# Tuning a helical minibinder against a Paenibacillus nuclease-domain protein

The surface this binder covers combines a helical stretch, rich in lysine and aspartate around a tyrosine, with strands that present a tryptophan and several arginines. It belongs to a Paenibacillus protein containing a Phage-Barnase-EndoU-ColicinE5/D-RelE like nuclease 3 domain, and the sequence here may be just one domain.

Target: MTSDRVIIGRVTEEVLSMLSLSYGEKEIVLWKDRIKYLDKHRADFSSDEAFEKHIKLIPQIIEKPDYVGLHPKGDSIQYIKRIDELMLVAVRISNNKNWAFRSSYPISQETFDTYIASGSVKRVDEDS

Starting binder, 63 residues: MTEERRAEYEAVADSLYRLIGLLKEARAAETSPARRRELRRAIAEANELQDDVLDEYEEEREQ

Backbone model:
């Protein structure tokens, strides 16, 4: 068991189906070296406490997103959930056994509205 | 992967980290809507580039 990465979630059949992706379910790993670069987003939050809170909630955003989408380049899945901020989590699509966390940051309502208008994200249905 | 190659990836990712910070500071001080949009795009491009570098680094570690 390696300590250089951690499992933070899974790309479920439901999400794959919503996005018309022809893959089996994938575990999502966070490479620990990437954590320090998430700090670039600290100033985008209202406080350090808000940043820390939202970073700790990344697994929950993946598990129960409000919206999911496919990046226009088709190379990553975007999970979106309203916590205090409207948070986006990006997961890289690849031919690897596991898929990998890319980044997470708050997005503005304007950015979100653009994603909806372009059709790049879809609301996750609540009847499960 | 050699130590030298790992250091090269980290140096690029670290440089992009610093660039992104400077661009965000510049955008925060900018009042022109057009310049703010340009800075937003530059930040997005730098973020994408850093993510690409880190993706490649991680893929090489899988090898």
């Amino acid at each position: 068991m390696t300590s250089d990465r951690v499992i933070i979630g899974r790309v479920t059949e439901e999400v794959l189906s919503m996005l018309s992706l022809s893959y089996g379910e994938k575990e999502i790993v966070l490479w620990k070296d990437r954590i320090k670069y998430l700090d670039k987003h600290r100033a985008d939050f209202s406080s350090d406490e808000a940043f820390e809170k939202h970073i700790k909630l990344i697994p929950q955003i993946i598990e129960k997103p409000d919206y999911v989408g496919l990046h226009p380049k088709g190379d990553s899945i975007q999970y979106i959930k309203r916590i205090d901020e409207l948070m986006l989590v990006a997961v890289r699509i690849s031919n690897n056994k596991n898929w990998a966390f890319r980044s997470s940051y708050p997005i503005s309502q304007e950015t979100f509205d653009t994603y909806i208008a372009s059709g790049s994200v879809k609301r996750v249905d609540e009847d499960s | 992967m050699t130590e030298e190659r790992r250091a090269e990836y980290e140096a690029v990712a670290d440089s992009l980290y610093r660039l992104i910070g400077l661009l965000k500071e510049a955008r925060a001080a900018e009042t022109s809507p057009a310049r703010r949009r340009e800075l937003r795009r530059a930040i997005a491009e730098a973020n994408e580039l850093q993510d690409d570098v880190l993706d490649e680094y991680e893929e090489e570690r899988e090898q």

Every structure and effect below comes from a computer model's assessment of the interface, not from measurement. The binder meets the target with two helices. Each candidate is built on the current lead, initially the starting design, and compared with it; changes carry forward only when a candidate takes the lead.

## Asn47Val/Glu58Asp

On the binder's second helix, Asn47 hydrogen-bonds to target Lys40, while Glu58 rests against target Trp31 and forms a salt bridge with Arg34. Changing both is predicted to be neutral, so the lead stays. Valine lies against Lys40 without the hydrogen bond, and aspartate keeps both of glutamate's partners, suggesting that a shorter acid can serve here.

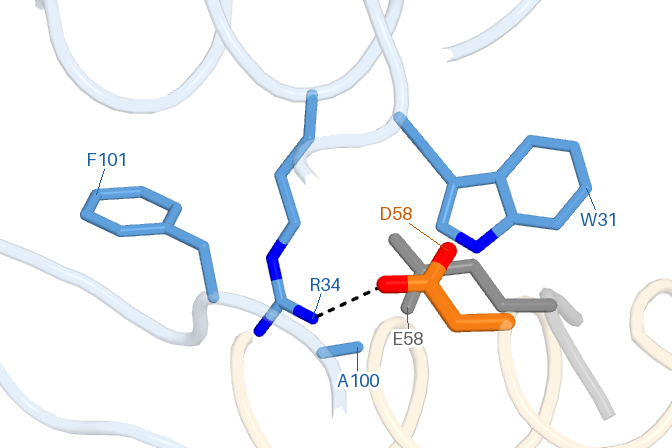
Glu58Asp beside target Trp31 and Arg34, with the old side chain gray, the new one orange and target residues blue. The close-ups each come from a single predicted structure, whose polar contacts are dashed; a bond that most other predictions lack is treated as absent in the text.

## Ala13Leu/Glu59Lys

Ala13, on the first helix, touches target Tyr37, and Glu59, on the second, pairs with target Arg92. This candidate is predicted to weaken binding. Leucine still meets Tyr37, but lysine finds no lasting partner. Placing a positive charge near an arginine is a plausible cost, though either change could be responsible.

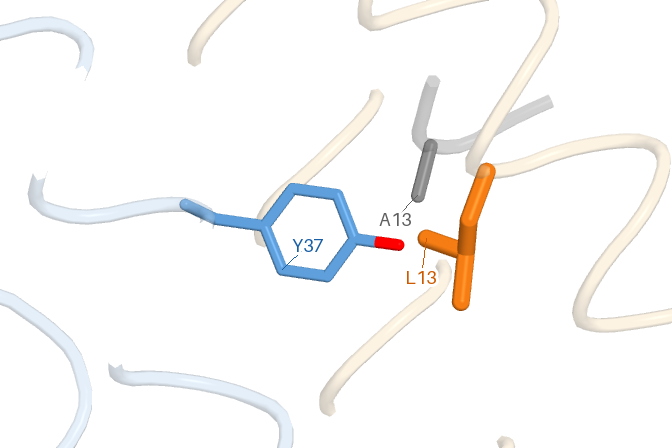
Ala13Leu next to target Tyr37.

## Tyr17Asp/Glu48Leu

Tyr17 of the first helix lies across target Tyr37, Asp39 and Lys40. Glu48 of the second bridges to target Lys73 and Arg102 but also sits near Asp75, a like charge. Replacing the two is predicted to be harmless, with no gain to keep. Aspartate reaches only Tyr37, and leucine just grazes Arg102. Either the lost contacts matter little or the changes offset each other.

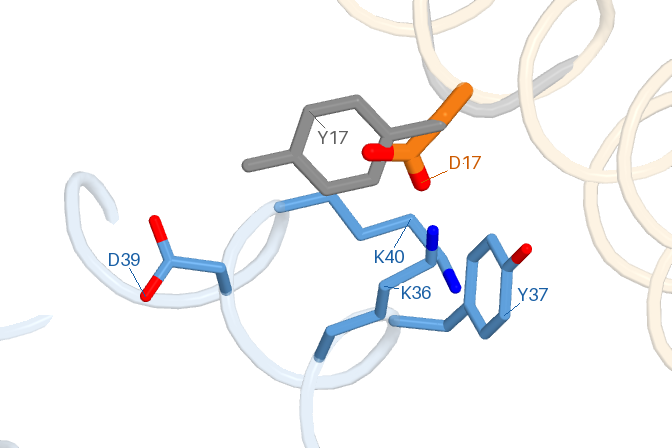
Tyr17Asp with target Lys36, Tyr37, Asp39 and Lys40.

## Leu54Phe

Leu54, on the second helix, nestles against target Arg34 and Tyr37. Phenylalanine here is predicted to be deleterious. It has the same neighbors, but binder Glu48 and Asp52 lose their salt bridges to target Arg102, and binder Gln50 leaves Tyr37. The larger, rigid ring may be nudging the helix out of place.

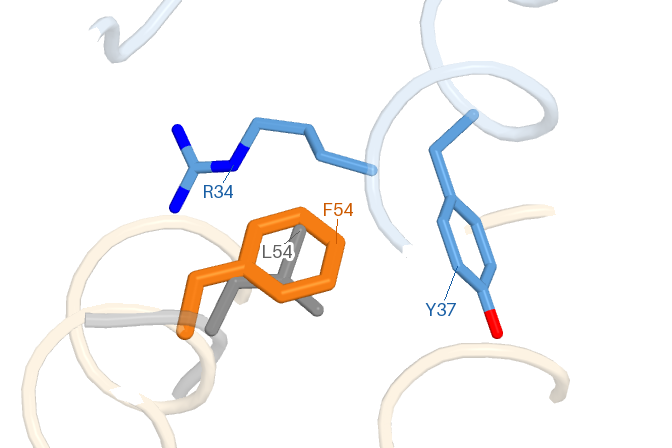
Leu54Phe against target Arg34 and Tyr37.

## Lys24Gln/Arg61Phe

Binder Lys24 hydrogen-bonds to the backbone of target Lys40 and pairs with Asp44. At the other end of the interface, binder Arg61 bridges to target Asp4 and Asp33 and leans on Trp31. The pair of changes is predicted to weaken binding greatly, and the model cannot place the binder reliably. Removing positive charges that face acidic patches is a likely cause.

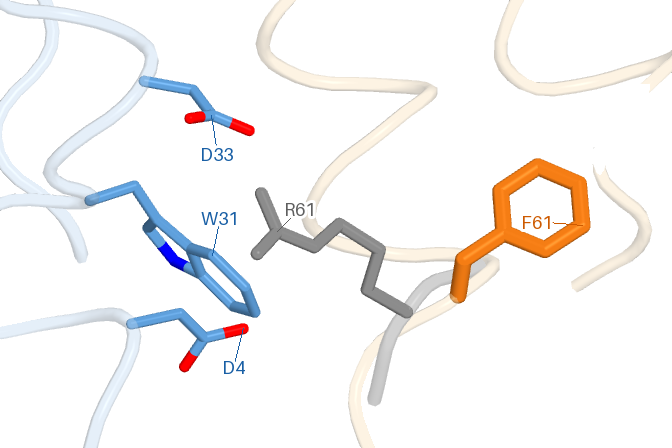
Arg61Phe near target Asp4, Trp31 and Asp33.

## Ala13Leu

This time the binder's Ala13, beside target Tyr37, changes alone. The effect is predicted to be harmful. Leucine keeps the Tyr37 contact, but binder Tyr17 loses touch with target Lys40, and binder Lys24 with target Asp44. Tyr17 sits one helical turn from position 13, so the two large side chains may crowd each other.

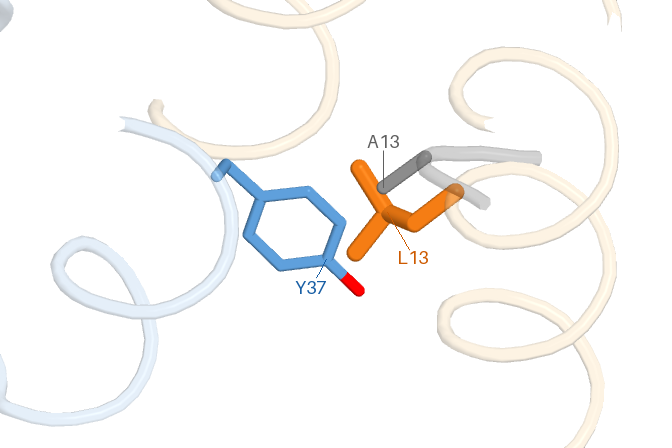
Ala13Leu and target Tyr37.

## Glu48Asp/Glu58Lys

Binder Glu48 pairs with target Lys73 and Arg102, while binder Glu58 contacts target Trp31 and Arg34. Together these changes are predicted to be highly deleterious, leaving no trustworthy model of the complex. Both positions have tolerated other residues, so the charge reversal beside Arg34 is the likelier culprit, although it is not isolated.

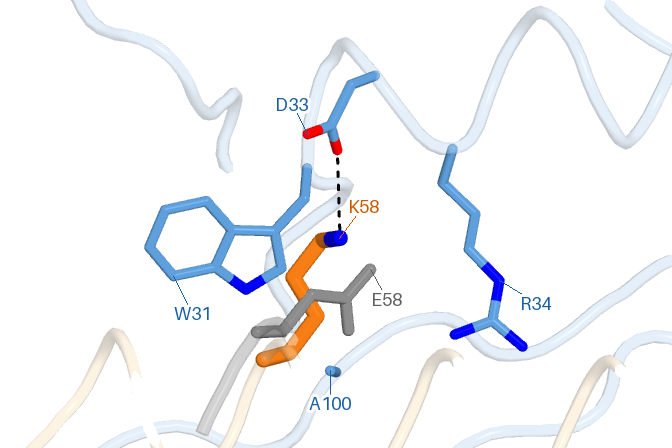
Glu58Lys among target Trp31, Asp33, Arg34 and Ala100.

## Glu10Thr/Asn47Ser

Glu10, on the first helix, sits near the like-charged target Asp33, and binder Asn47 hydrogen-bonds to target Lys40. This candidate is predicted to strengthen binding and becomes the current lead. Threonine just brushes target Tyr37. Serine fits against Lys40 with hydrogen bonds that include a backbone one, and binder Asp51 gains salt bridges to target Lys40 and Arg102. Relief of repulsion and a closer fit could both contribute.

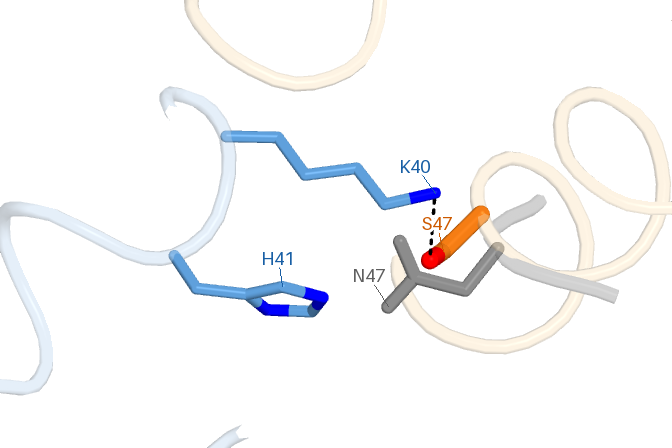
Asn47Ser beside target Lys40 and His41.

## Leu54Phe

In the new lead, binder Leu54 still rests on target Arg34 and Tyr37. Here phenylalanine is predicted to be very harmful. The ring touches both residues, but binder Asp51 trades its salt bridge with Arg34 for a backbone hydrogen bond. Losses in two backgrounds suggest that this site suits leucine's size and shape better.

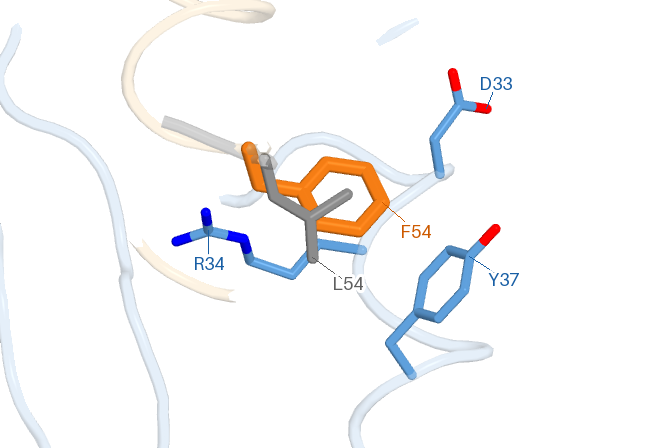
Leu54Phe with target Asp33, Arg34 and Tyr37.

## Asp14Gln/Arg61Tyr

Asp14 of the first helix pairs with target Lys36 and hydrogen-bonds to Tyr37, while binder Arg61 engages target Asp4, Asp33 and Trp31. Binding is predicted to weaken when both are replaced. Glutamine merely rests against Tyr37. Tyrosine keeps Trp31 and hydrogen-bonds to Asp4, but these neutral side chains form no salt bridges, which probably explains the loss.

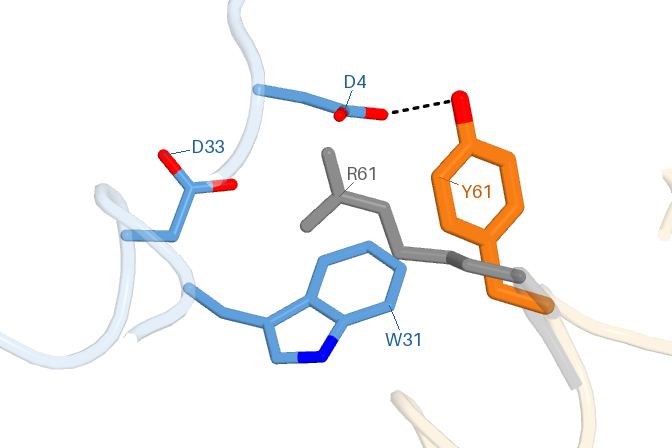
Arg61Tyr facing target Asp4, Trp31 and Asp33.

## Tyr17Asp

Binder Tyr17, spanning target Tyr37, Asp39 and Lys40, now changes on its own. Aspartate is predicted to be beneficial, and this candidate takes the lead. The contacts do not explain why: Asp17 touches only Tyr37, and binder Ser47 loses its hydrogen bonds to Lys40. Shedding a bulky ring may help, as may an acid near the target's lysines. The earlier neutral result included Glu48Leu and used a different lead.

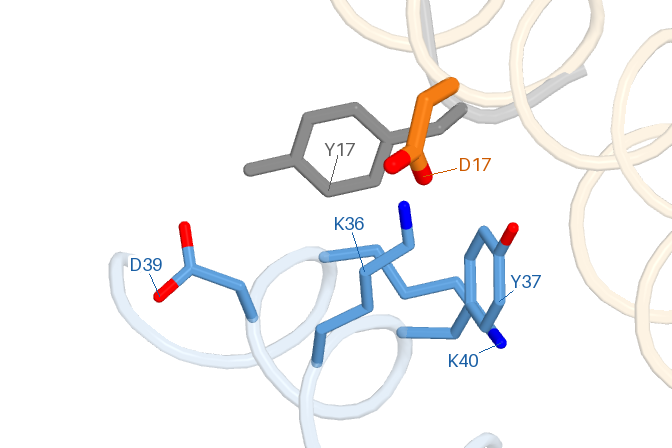
Tyr17Asp near target Lys36, Tyr37, Asp39 and Lys40.

## Ser47Phe

Binder Ser47 now simply lies against target Lys40. A phenylalanine in its place is predicted to weaken binding sharply. The ring reaches target His41 as well as Lys40, but binder Asp51 loses its bridge to Lys40, and binder Glu48 switches from target Arg102 to Lys73. The space probably holds smaller residues such as serine, asparagine or valine more easily.

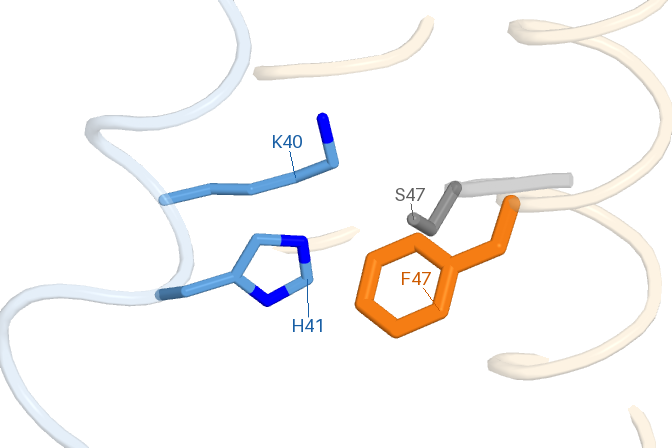
Ser47Phe against target Lys40 and His41.

## Ala13Tyr/Asp51Gln

Binder Ala13 touches target Tyr37. Asp51, on the second helix, bridges target Arg34 and Lys40 and lies against Arg102. The combination is predicted to be severely deleterious, and no reliable binding arrangement emerges. Glutamine removes a charge from a strongly basic site, and tyrosine may be too large beside Tyr37; either could account for it.

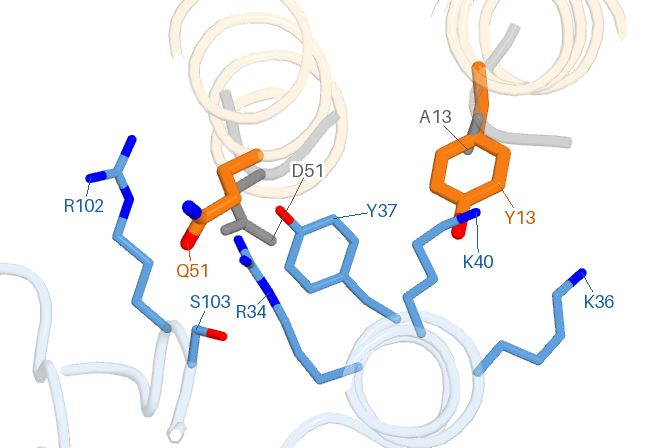
Asp51Gln and Ala13Tyr with target Arg34, Tyr37, Lys40 and Arg102.

## Ala13Gly

The methyl group of binder Ala13 rests on target Tyr37. Removing it is predicted to be harmful. Glycine hardly reaches the ring, and binder Glu59 loses a hydrogen bond to target Asn96. Less nonpolar contact and glycine's poor helix propensity are both reasonable explanations.

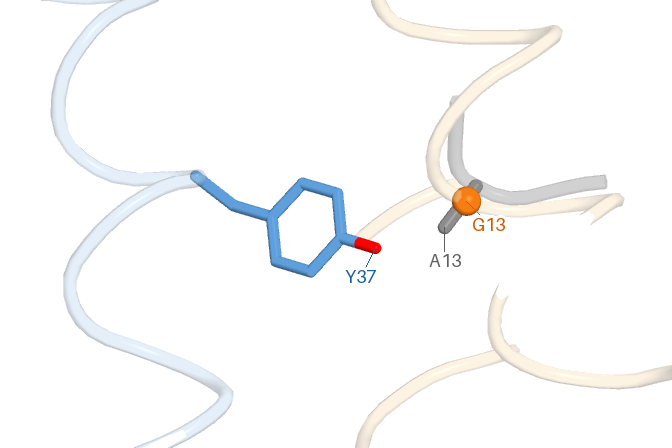
Ala13Gly beside target Tyr37.

## Glu58Arg/Glu62Ile

Binder Glu58 and Glu62 both lie against target Trp31, pairing with target Arg34 and Arg5 respectively. This candidate is predicted to weaken binding. Arg58 stays on Trp31 and finds target Asp33, but isoleucine makes no persistent contact, and binder Arg61 leaves Trp31. The new salt bridge apparently cannot make up for what the two glutamates supplied.

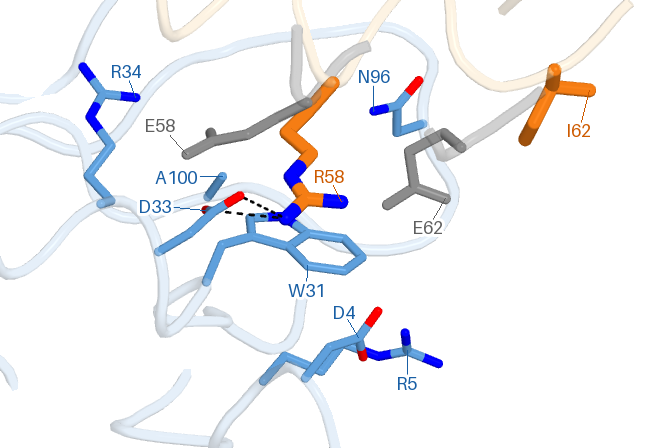
Glu58Arg and Glu62Ile around target Arg5, Trp31, Asp33 and Arg34.

## Ala13Leu/Asp17Leu

Binder Ala13 and Asp17, a turn apart, each touch only target Tyr37. Leucine at both is predicted to be helpful, making this the current lead. Leu13 sits on Tyr37, and Leu17 extends across target Tyr37, Asp39 and Lys40. Binder Lys24 regains its bridge to target Asp44, and binder Ser47 its hydrogen bonds to Lys40.

Ala13Leu was unfavorable alongside Tyr17, so two leucines may share this space better than leucine and tyrosine do. Alternatively, Leu17 may provide the whole gain, since it is never tried alone.

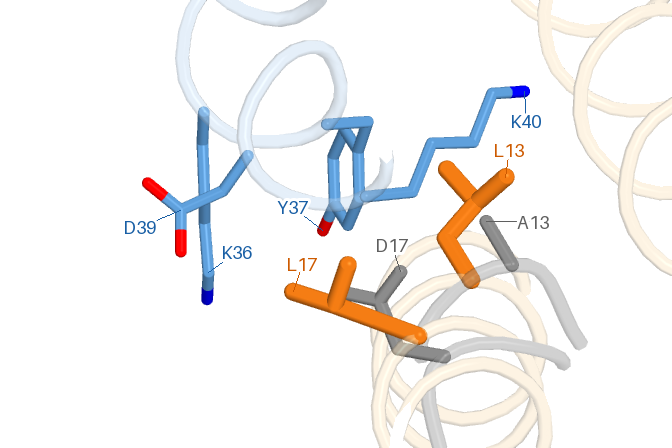
Asp17Leu and Ala13Leu over target Lys36, Tyr37, Asp39 and Lys40.

## Asp14Ala/Ser47Asn

Binder Asp14 holds target Lys36 and Tyr37, and binder Ser47 hydrogen-bonds to target Lys40. These changes are predicted to be very harmful. Alanine has no stable partner, while asparagine stays against Lys40 and keeps only the backbone hydrogen bond. Because earlier designs accommodate Asn47, losing Asp14 may be the larger cost.

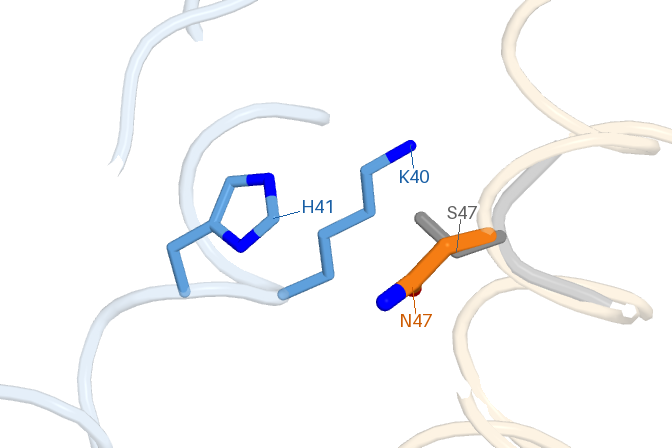
Ser47Asn next to target Lys40 and His41.

## Leu54Arg/Glu58Met

Binder Leu54 and Glu58 both meet target Arg34, and they also touch Tyr37 and Trp31 respectively. A large drop in binding is predicted, with the binder's position left uncertain. Arg34 would lose an acidic partner and gain a positive neighbor at once, which is likely to be unfavorable.

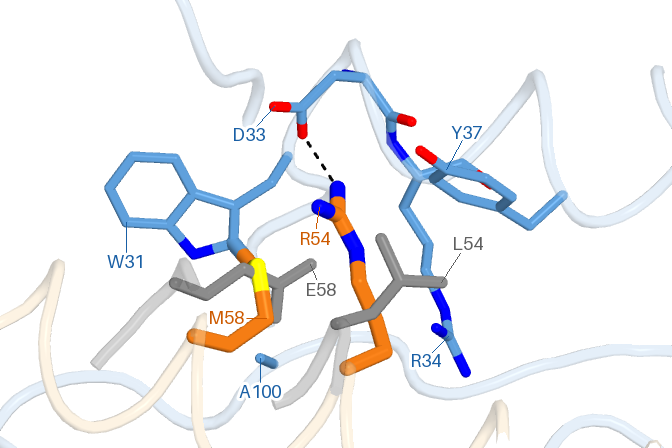
Leu54Arg and Glu58Met near target Trp31, Arg34 and Tyr37.

## Leu17Phe/Asp51Met

Binder Leu17 covers target Tyr37, Asp39 and Lys40, while binder Asp51 bridges target Arg34 and Lys40. The candidate is predicted to be strongly deleterious. Phenylalanine keeps Tyr37 and Asp39 but loses Lys40, and methionine only skims its neighbors. Binder Ser47 also loses its hydrogen bonds to Lys40. The missing charge at 51 and the return of a ring at 17 may both contribute.

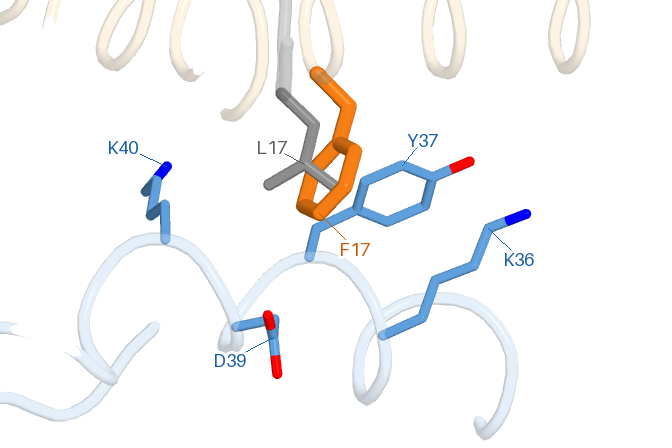
Leu17Phe with target Lys36, Tyr37, Asp39 and Lys40.

## The final design and what the target favors

The best design is the Ala13Leu/Asp17Leu candidate, which differs from the start by Glu10Thr/Ala13Leu/Tyr17Leu/Asn47Ser. It is predicted to bind far better than the starting binder, and its interface is modelled with confidence.

Final sequence: MTEERRAEYTAVLDSLLRLIGLLKEARAAETSPARRRELRRAIAEASELQDDVLDEYEEEREQ

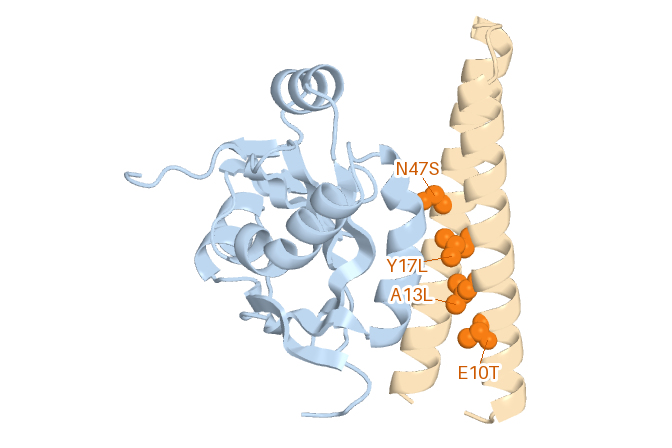
The whole final complex, with the target pale blue, the binder pale orange and side chains that differ from the start as orange spheres.

The predictions favor moderately sized nonpolar side chains around target Tyr37: leucine at binder position 54, and leucines at 13 and 17 as a pair. They also favor a small residue such as serine at 47, against target Lys40, and possibly a neutral one at 10, near target Asp33.

Around these, the modelled interface relies on matched charges. Binder Asp51 and an acid at 58 serve target Arg34, and binder Asp14 serves target Lys36. Binder Lys24 and Arg61 meet the target's aspartates, while binder Glu59 and Glu62 meet target Arg92 and Arg5. The evidence for each comes from paired changes, so their individual worth is uncertain. Binder Asp52 and Asp55 also face target arginines but are untested.

The predictions argue against aromatic rings at binder positions 17, 47 and 54, glycine at 13, a large residue at 13 next to a tyrosine at 17, and removing or reversing the charges that face target Arg34.